# Nanobody replacements against an MdcG domain protein

The target is the phosphoribosyl-dephospho-CoA transferase MdcG C-terminal domain-containing protein from Synergistaceae.

Target sequence: MKLYKRHDMLDISFEGRARIFFDLMAKAESISMDVLKATILARYHNGYVPGIVRRGDISAYGEVNVGFVYPWRVSDSRLRIANIVYPNEILGVISPYILPYCEYQVESRCMAALKDVSLLLEAQKGHIGVIGSAALEIVTGYCYTDGNSDLDLIIQGQTLCDLTETYTVLAQIGQKHRVKIDAEVQLRNGYGIKADELFIGSQTLLGKSLCDVRLFNRENIIETLNSQEEFTWKLSQESQEKS

Starting nanobody, numbered sequentially along the chain: QVQLQESGGGLVQAGGSLRLSCAASGGTLRLVVMAWFRQAPGKAREFAAGIFVEGDYIDYEDSVKGRFTISRDNAKNTMYLQMNSLKPEDTAVYYCAALYSSRGGGLELNDFPFYWGKGTQVTVSS

Predicted complex (target, then binder):
């Protein structure tokens, strides 16, 4: 059974996309035609919109909970759908930790900030990934970022010392480009926490996993960070770039 | 301009068969999906069967699987629904629906227009 992590981006087969399309047509009277059209449009573009692994109920038979975020807006929001995908519908996976070092166009302040992350934190290659709009823009080639976009990052395998240095550099990059940088720190216990909560001194922090959400005290988080050694050997084994 | 023409509806006794046709004319638009929906009296319109033109992926609503068969004549852009072992609960207006893409390769939602046919009545008597 293959395990996927939160924020992994899955390349879904045509058959999986068609199944999801007809499932939406059959099961929801209120599904807008724009949402239905969006599930097809990735089929007719060079880049496919990936299924982003998300938290959800545990399902039988190795099903994976995914979200799709489409570049088109209805009112003020991008079109989004959630569904499950089956193991045989998954053609590949792209880890967020390879994306800062891919080739991409730098056409927004958000993407310029990401480029600086890849350059100024090169020693942390494989420990710093990108998620959200910037990640989708890199993977799909669609325009997901604009002048108001935050840069959403994830960080793994850093001790508190390394993380403190990383956080300081990220603040400088955010100030330089006038971009809010929002970083989630992945703990070895399977929970992600917000870096800002850690560095403003909060004594209780919210952690999100694939299965649930819970509260941690600050001291336990610091202890967990300082025992991160086990993550460092996995970086070369996990990545697959979407072509 | 796209037009969808259903035919083949009518009155049939339970256990009987009907074959519905939907001819699609779209000029310069590329046909992407064709589907049959049905609406029973007093109920919402519901999906019955559909086909993606590319790859010939076909899907059916559970209540019609094994009894209904969707097919398409590529040369004529005509979709068929063969309905066998008909039951009184299959009584409904059957609508053809089609999703197209514009030939210019546009990627906006309006480049994928969706059309309904006028519907054809199917009545299954007990």
């Amino acid at each position: 059974m293959k395990l996927y992590k939160r924020h992994d981006m899955l390349d879904i087969s045509f058959e999986g996309r068609a199944r999801i399309f007809f499932d939406l047509m059959a099961k929801a009277e209120s599904i807008s035609m724009d949402v239905l059209k969006a599930t097809i449009l990735a089929r007719y573009h060079n880049g496919y919109v990936p299924g982003i692994v998300r938290r959800g109920d545990i399902s039988a038979y190795g099903e994976v909970n995914v979200g799709f975020v489409y570049p088109w807006r209805v009112s003020d929001s991008r079109l989004r759908i959630a569904n499950i995908v089956y193991p045989n519908e998954i053609l590949g996976v792209i880890s967020p930790y390879i994306l800062p070092y891919c080739e991409y166009q730098v056409e927004s302040r958000c993407m310029a900030a990401l480029k600086d992350v890849s350059l100024l934190l090169e020693a942390q290659k494989g420990h710093i990934g990108v998620i959200g709009s910037a990640a989708l823009e890199i993977v799909t080639g669609y325009c997901y970022t604009d002048g108001n976009s935050d840069l959403d990052l994830i960080i793994q395998g850093q001790t508190l010392c390394d993380l403190t240095e990383t956080y300081t550099v990220l603040a400088q990059i955010g100030q330089k480009h006038r971009v809010k940088i929002d970083a989630e720190v992945q703990l070895r216990n399977g929970y992600g926490i917000k870096a800002d909560e850690l560095f403003i001194g909060s004594q209780t922090l919210l952690g999100k996993s694939l299965c649930d959400v819970r509260l941690f005290n600050r001291e336990n988080i610091i202890e967990t960070l300082n025992s991160q050694e086990e993550f460092t050997w996995k970086l070369s084994q996990e990545s697959q770039e979407k072509s | 301009q796209v037009q969808l023409q259903e035919s083949g509806g009518g009155l049939v006794q339970a256990g009987g068969s009907l074959r519905l046709s939907c001819a699609a004319s779209g000029g310069t638009l590329r046909l992407v999906v064709m589907a049959w929906f049905r609406q029973a009296p007093g109920k919402a319109r519901e999906f019955a069967a559909g086909i993606f033109v590319e790859g010939d992926y076909i899907d059916y609503e559970d209540s019609v699987k094994g009894r209904f068969t969707i097919s398409r004549d590529n040369a004529k852009n005509t979709m068929y629904l063969q309905m066998n072992s008909l039951k009184p609960e299959d009584t409904a207006v059957y609508y053809c629906a089609a999703l197209y893409s514009s030939r210019g390769g546009g990627l906006e939602l309006n480049d994928f227009p969706f059309y309904w046919g006028k519907g054809t009545q199917v009545t299954v008597s007990s």

All structures and effects on binding come from computer predictions, not from measurements.

## CDR2 and CDR3 along the target's helices

Problem 1. True or false: Y57R+D59E+L99M would cost the binder some of its predicted binding.

Solution. True, binding is predicted to fall. In CDR2, Y57 lies across the target's F14, A18, R19 and F22, whereas arginine keeps only F14. E59 meets the target's F22 just as aspartate does. In CDR3, M99 keeps the target's I40 but trades F21 for K37. Losing a flat ring from an aromatic patch is a plausible cause, though this round cannot separate the replacements. The starting sequence remains the working design.

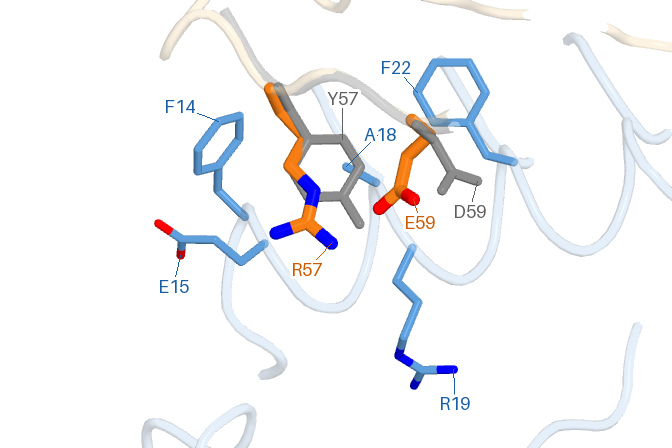
Y57R and D59E beside the target's F14, A18, R19 and F22, with old side chains gray, new ones orange and target residues blue. The close-ups each come from a single predicted structure, whose polar contacts are dashed; the text follows the consensus of the predictions, so the two can differ.

Problem 2. How would binding shift if the binder took on F52L+E54I+L109I?

Solution. It would likely weaken sharply, so the working design stays. No reliable pose emerges, leaving only the old contacts to reason from. F52 in CDR2 sits among the target's F14, A18, F21, F22 and I40, while nearby E54 only grazes the surface. L109 in CDR3 rests against the target's D34, K37, A38, L41 and W72. A smaller residue at 52 or earlier branching at 109 could spoil these fits.

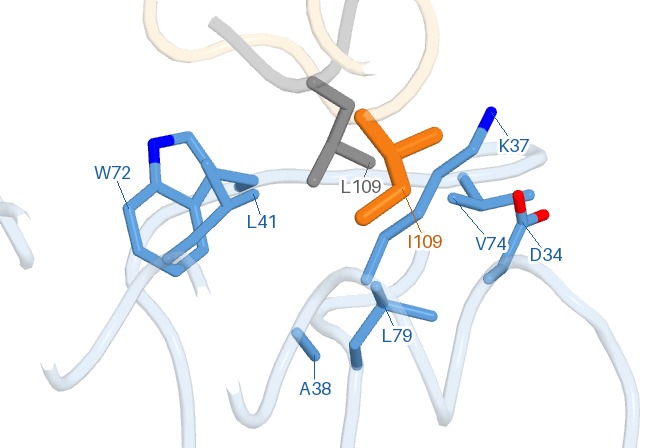
L109I with the target's D34, K37, A38, L41 and W72.

Problem 3. Does L99F confer improved recognition of the target?

Solution. Yes, predicted recognition improves. Leucine at this CDR3 position reaches the target's F21 and I40. Phenylalanine keeps both and adds M25, M33, L36 and K37, suggesting that the larger ring fills a hydrophobic hollow that leucine leaves partly empty. Elsewhere, the binder's R30 gains a hydrogen bond to the target's Y44. The gain belongs to this lone replacement, which enters the working design.

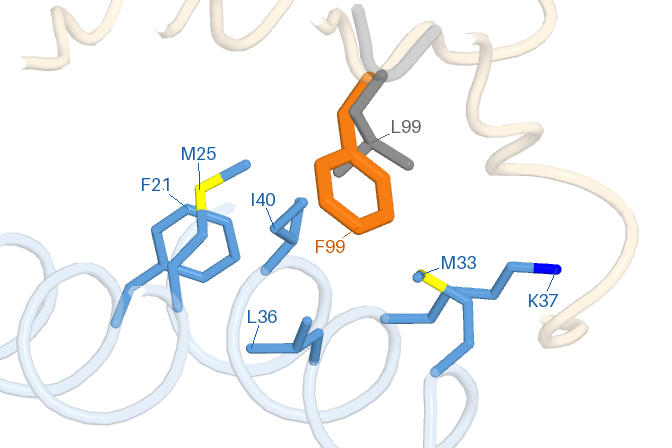
L99F among the target's F21, M25, M33, L36, K37 and I40.

Problem 4. How does the L31M+G55Y+Y57V variant stack up against the working design on binding?

Solution. It is predicted to fall behind and is set aside. Position 31 in CDR1 makes no lasting contact with either side chain. In CDR2, Y55 settles against the target's F14, which glycine only brushes, but V57 keeps F14 and A18 while giving up E15, R19 and F22. The binder's R30 also loses its hydrogen bond. As in round 1, the lost ring at 57 is a reasonable suspect.

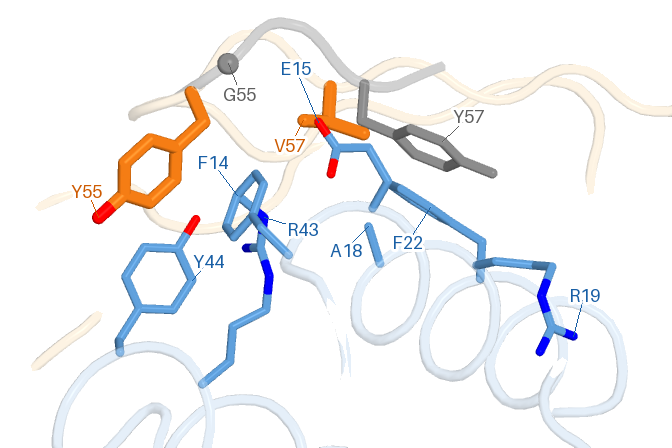
Y57V and G55Y near the target's F14, E15, A18, R19 and F22.

Problem 5. True or false: G55E+G105P would reduce predicted binding.

Solution. False; the model predicts a gain. Glutamate at 55 lies against the target's F14 and forms a salt bridge with R43, which glycine cannot do. Position 105 in CDR3 has no steady contact before or after, although proline may stiffen the loop. The salt bridge is the more visible explanation, but neither replacement is tested alone. Both join the working design.

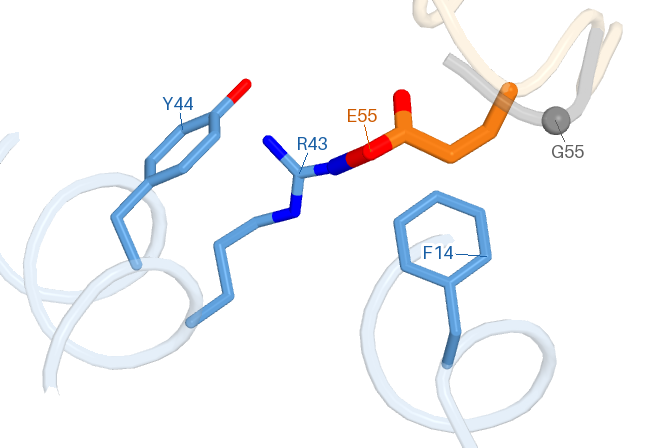
G55E beside the target's F14, R43 and Y44.

## The CDR loops around the target's F22, K37 and L41

Problem 6. What would V33I+L109Q do to binding?

Solution. It would probably weaken greatly, and the pair is dropped. In CDR1, I33 touches the target's F21 and F22 just as valine does. L109 now rests on the target's K37, A38 and W72, and glutamine holds none of them. A polar amide seems a poor substitute for leucine on this largely nonpolar surface, though the bulkier I33 may contribute.

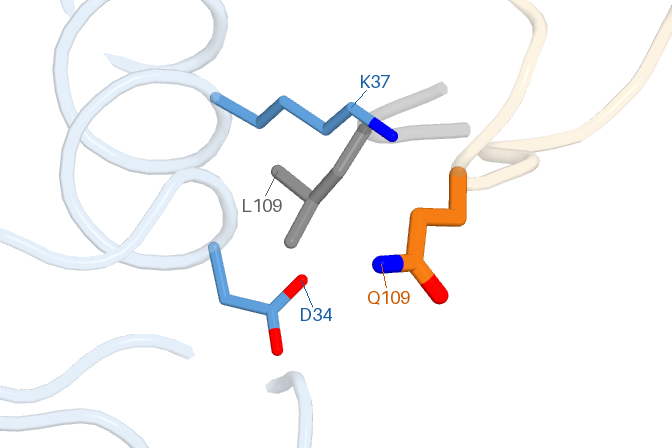
L109Q near the target's D34 and K37, with the old binder laid onto the new pose.

Problem 7. Does L107R+E108K improve recognition of the target?

Solution. No, predicted recognition is far worse, and the working design stands. Both CDR3 residues are peripheral: L107 skims the target's L41 and H45, and E108 skims L41. R107 gains a backbone hydrogen bond to the target's W72, while K108 grazes L41 and W72. These contacts do not explain the drop. Added positive charge near the target's K37 is one possibility.

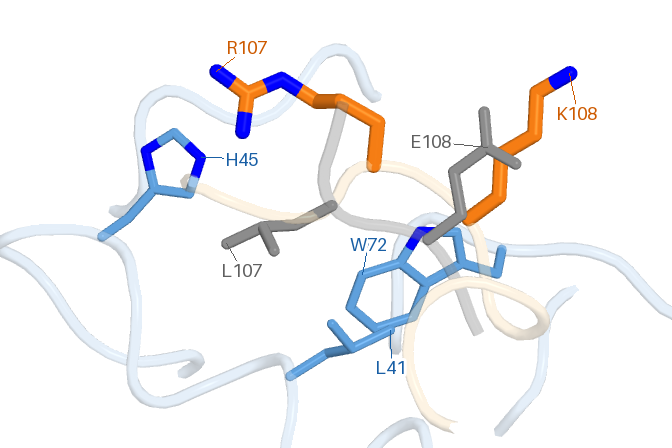
L107R and E108K beside the target's L41, H45 and W72.

Problem 8. Where does Y57N+F99L+L107E stand on binding relative to the working design?

Solution. Far behind it in the prediction, with no trustworthy pose, so nothing is kept. Asparagine removes the ring covering the target's F14, E15, A18 and F22, leucine undoes round 3, and glutamate puts a charge near the target's L41. Shrinking the side chains at 57 and 99 together may leave too little nonpolar contact.

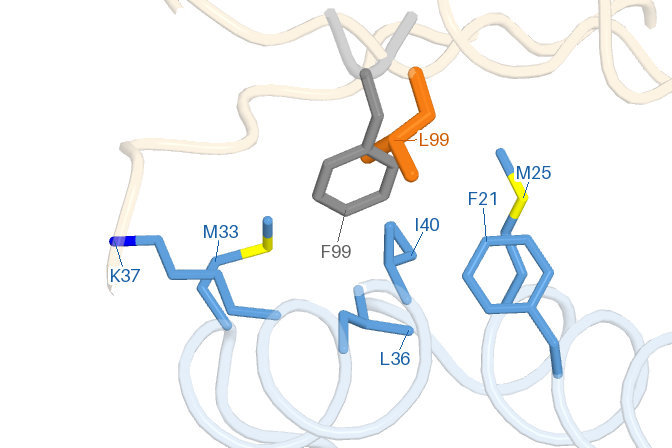
F99L among the target's F21, M25, M33, L36, K37 and I40.

Problem 9. True or false: I51Y+E55Q+F99L would cost the binder some predicted binding.

Solution. True, binding is expected to decline, and the variant is discarded. Position 51 in CDR2 only brushes the target's F22 with either residue. Q55 still meets the target's F14 but, being neutral, loses the salt bridge to R43. L99 retains only I40 from the hollow that phenylalanine fills. Both losses fit rounds 3 and 5, although their shares are unknown.

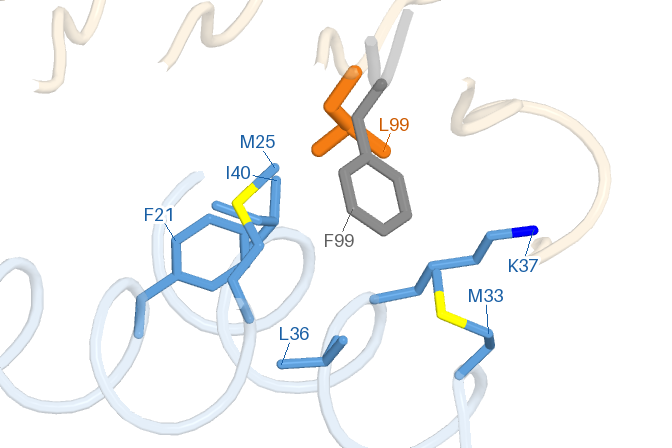
F99L with the target's F21, M25, M33, L36, K37 and I40.

Problem 10. How would binding change with F52Y+L109Y?

Solution. It would likely weaken a great deal, so neither is adopted. Y52 keeps phenylalanine's contacts with the target's F14, A18, F21, F22 and R43, though its hydroxyl may be costly to bury. Y109 keeps the target's K37 and picks up D34, but leaves A38 and W72. Together with rounds 2 and 6, this hints that the site suits leucine's particular shape, although 109 never changes alone.

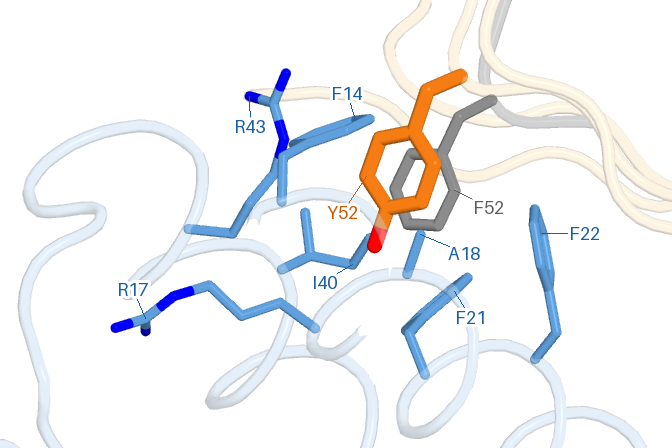
F52Y among the target's F14, A18, F21, F22 and R43.

Problem 11. Does V33T+F99Y give better recognition of the target?

Solution. No, predicted recognition worsens sharply, and the working design is unchanged. The model finds no dependable pose. Each replacement brings a hydroxyl into a greasy site: V33 lies against the target's F21 and F22, and F99 against F21, M25, L36 and their neighbors. Burying a hydroxyl without a hydrogen-bond partner is unfavorable, which could apply at either position.

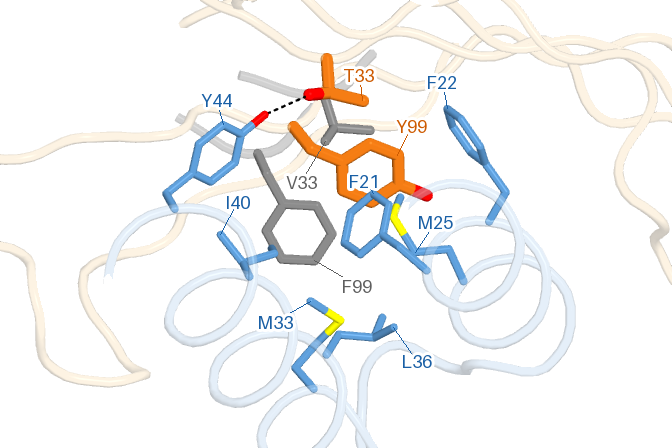
F99Y and V33T near the target's F21, F22, M25, M33, L36 and I40.

## Positions bordering the target's Y44 and F22

Problem 12. How does the S101R variant compare with the working design on binding?

Solution. The two are predicted to be roughly level. Serine at this CDR3 position has no steady contact, and arginine merely grazes the target's Y44. The long side chain seems to find room but little to hold. The working design keeps serine.

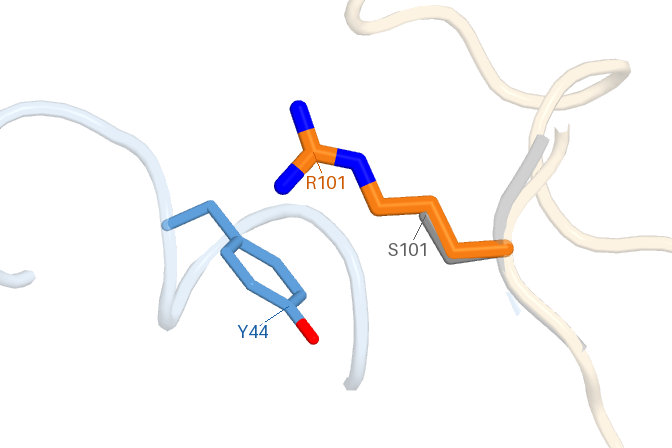
S101R beside the target's Y44.

Problem 13. True or false: G50W would lower predicted binding.

Solution. True, the predicted loss is large, and no convincing pose remains. G50 in CDR2 lightly touches the target's F22, which the binder's V33, F47 and F52 already surround. Tryptophan probably has no room here, however well aromatic rings suit the neighborhood. Glycine stays.

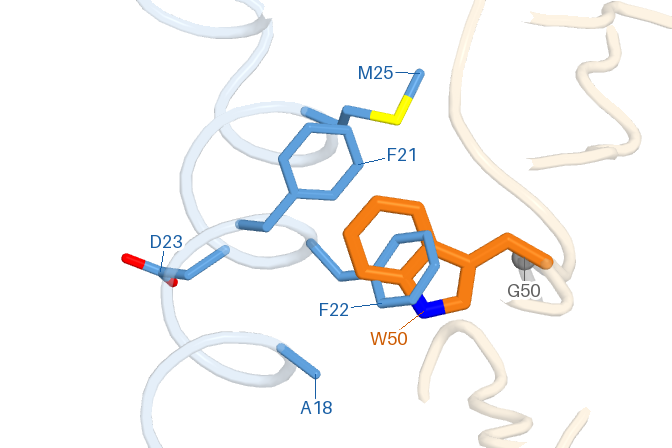
G50W near the target's A18, F21, F22, D23 and M25, with the variant laid onto the earlier design's pose.

Problem 14. How would binding shift if the binder took on M34A+I58T+S101R?

Solution. It would probably strengthen, and all three enter the working design. In CDR1, A34 brushes the target's F22, where methionine has no steady contact. Position 58 in CDR2 stays out of contact, and R101 again grazes the target's Y44. Elsewhere, the binder's F37 gains the target's A26, and its L109 trades W72 for L41. Since S101R alone makes no clear difference, M34A, I58T or the combination may adjust how the loops sit. The direct contacts explain little.

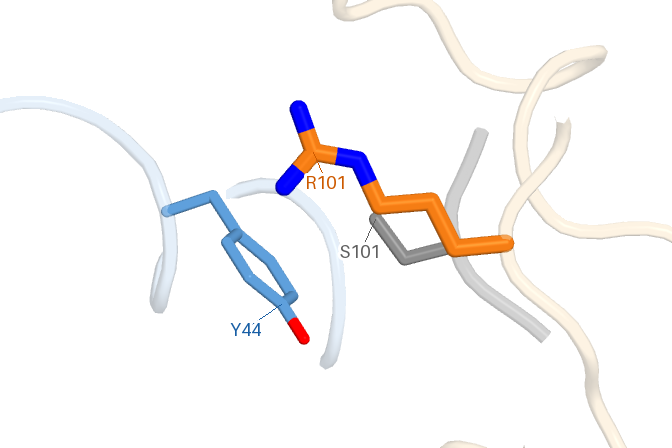
S101R next to the target's Y44.

## What the target favors

The best design carries M34A+G55E+I58T+L99F+S101R+G105P. It is predicted to bind far better than the start, with a confidently modelled interface.

Its sequence: QVQLQESGGGLVQAGGSLRLSCAASGGTLRLVVAAWFRQAPGKAREFAAGIFVEEDYTDYEDSVKGRFTISRDNAKNTMYLQMNSLKPEDTAVYYCAAFYRSRGPGLELNDFPFYWGKGTQVTVSS

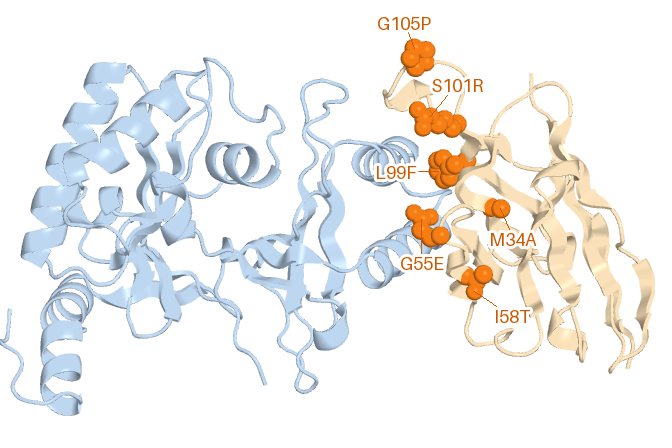
The whole final complex, with the target pale blue, the binder pale orange and the side chains that differ from the start as orange spheres.

The predictions favor broad nonpolar contact with the target's helices. The clearest preference is phenylalanine at binder position 99, in the hollow lined by the target's F21, M25, M33, L36, K37 and I40. Around the target's F14, A18, F21 and F22, they favor the binder's V33, F52 and Y57, with glycine leaving room at 50. Leucines at 107 and 109 cover the target's L41. The binder's F37, F47, F112 and F114, never varied, extend the aromatic surface.

Charge appears useful where it has a partner. In the final model, the binder's E54 and E55 pair with the target's R43, and its framework R45 pairs with the target's E29.

The predictions argue against great bulk at 50 and a return to leucine at 99. More tentatively, because these replacements come in groups, they disfavor hydroxyls at 33, 52 and 99, loss of the ring at 57, charge at 107, and isoleucine, glutamine or tyrosine at 109.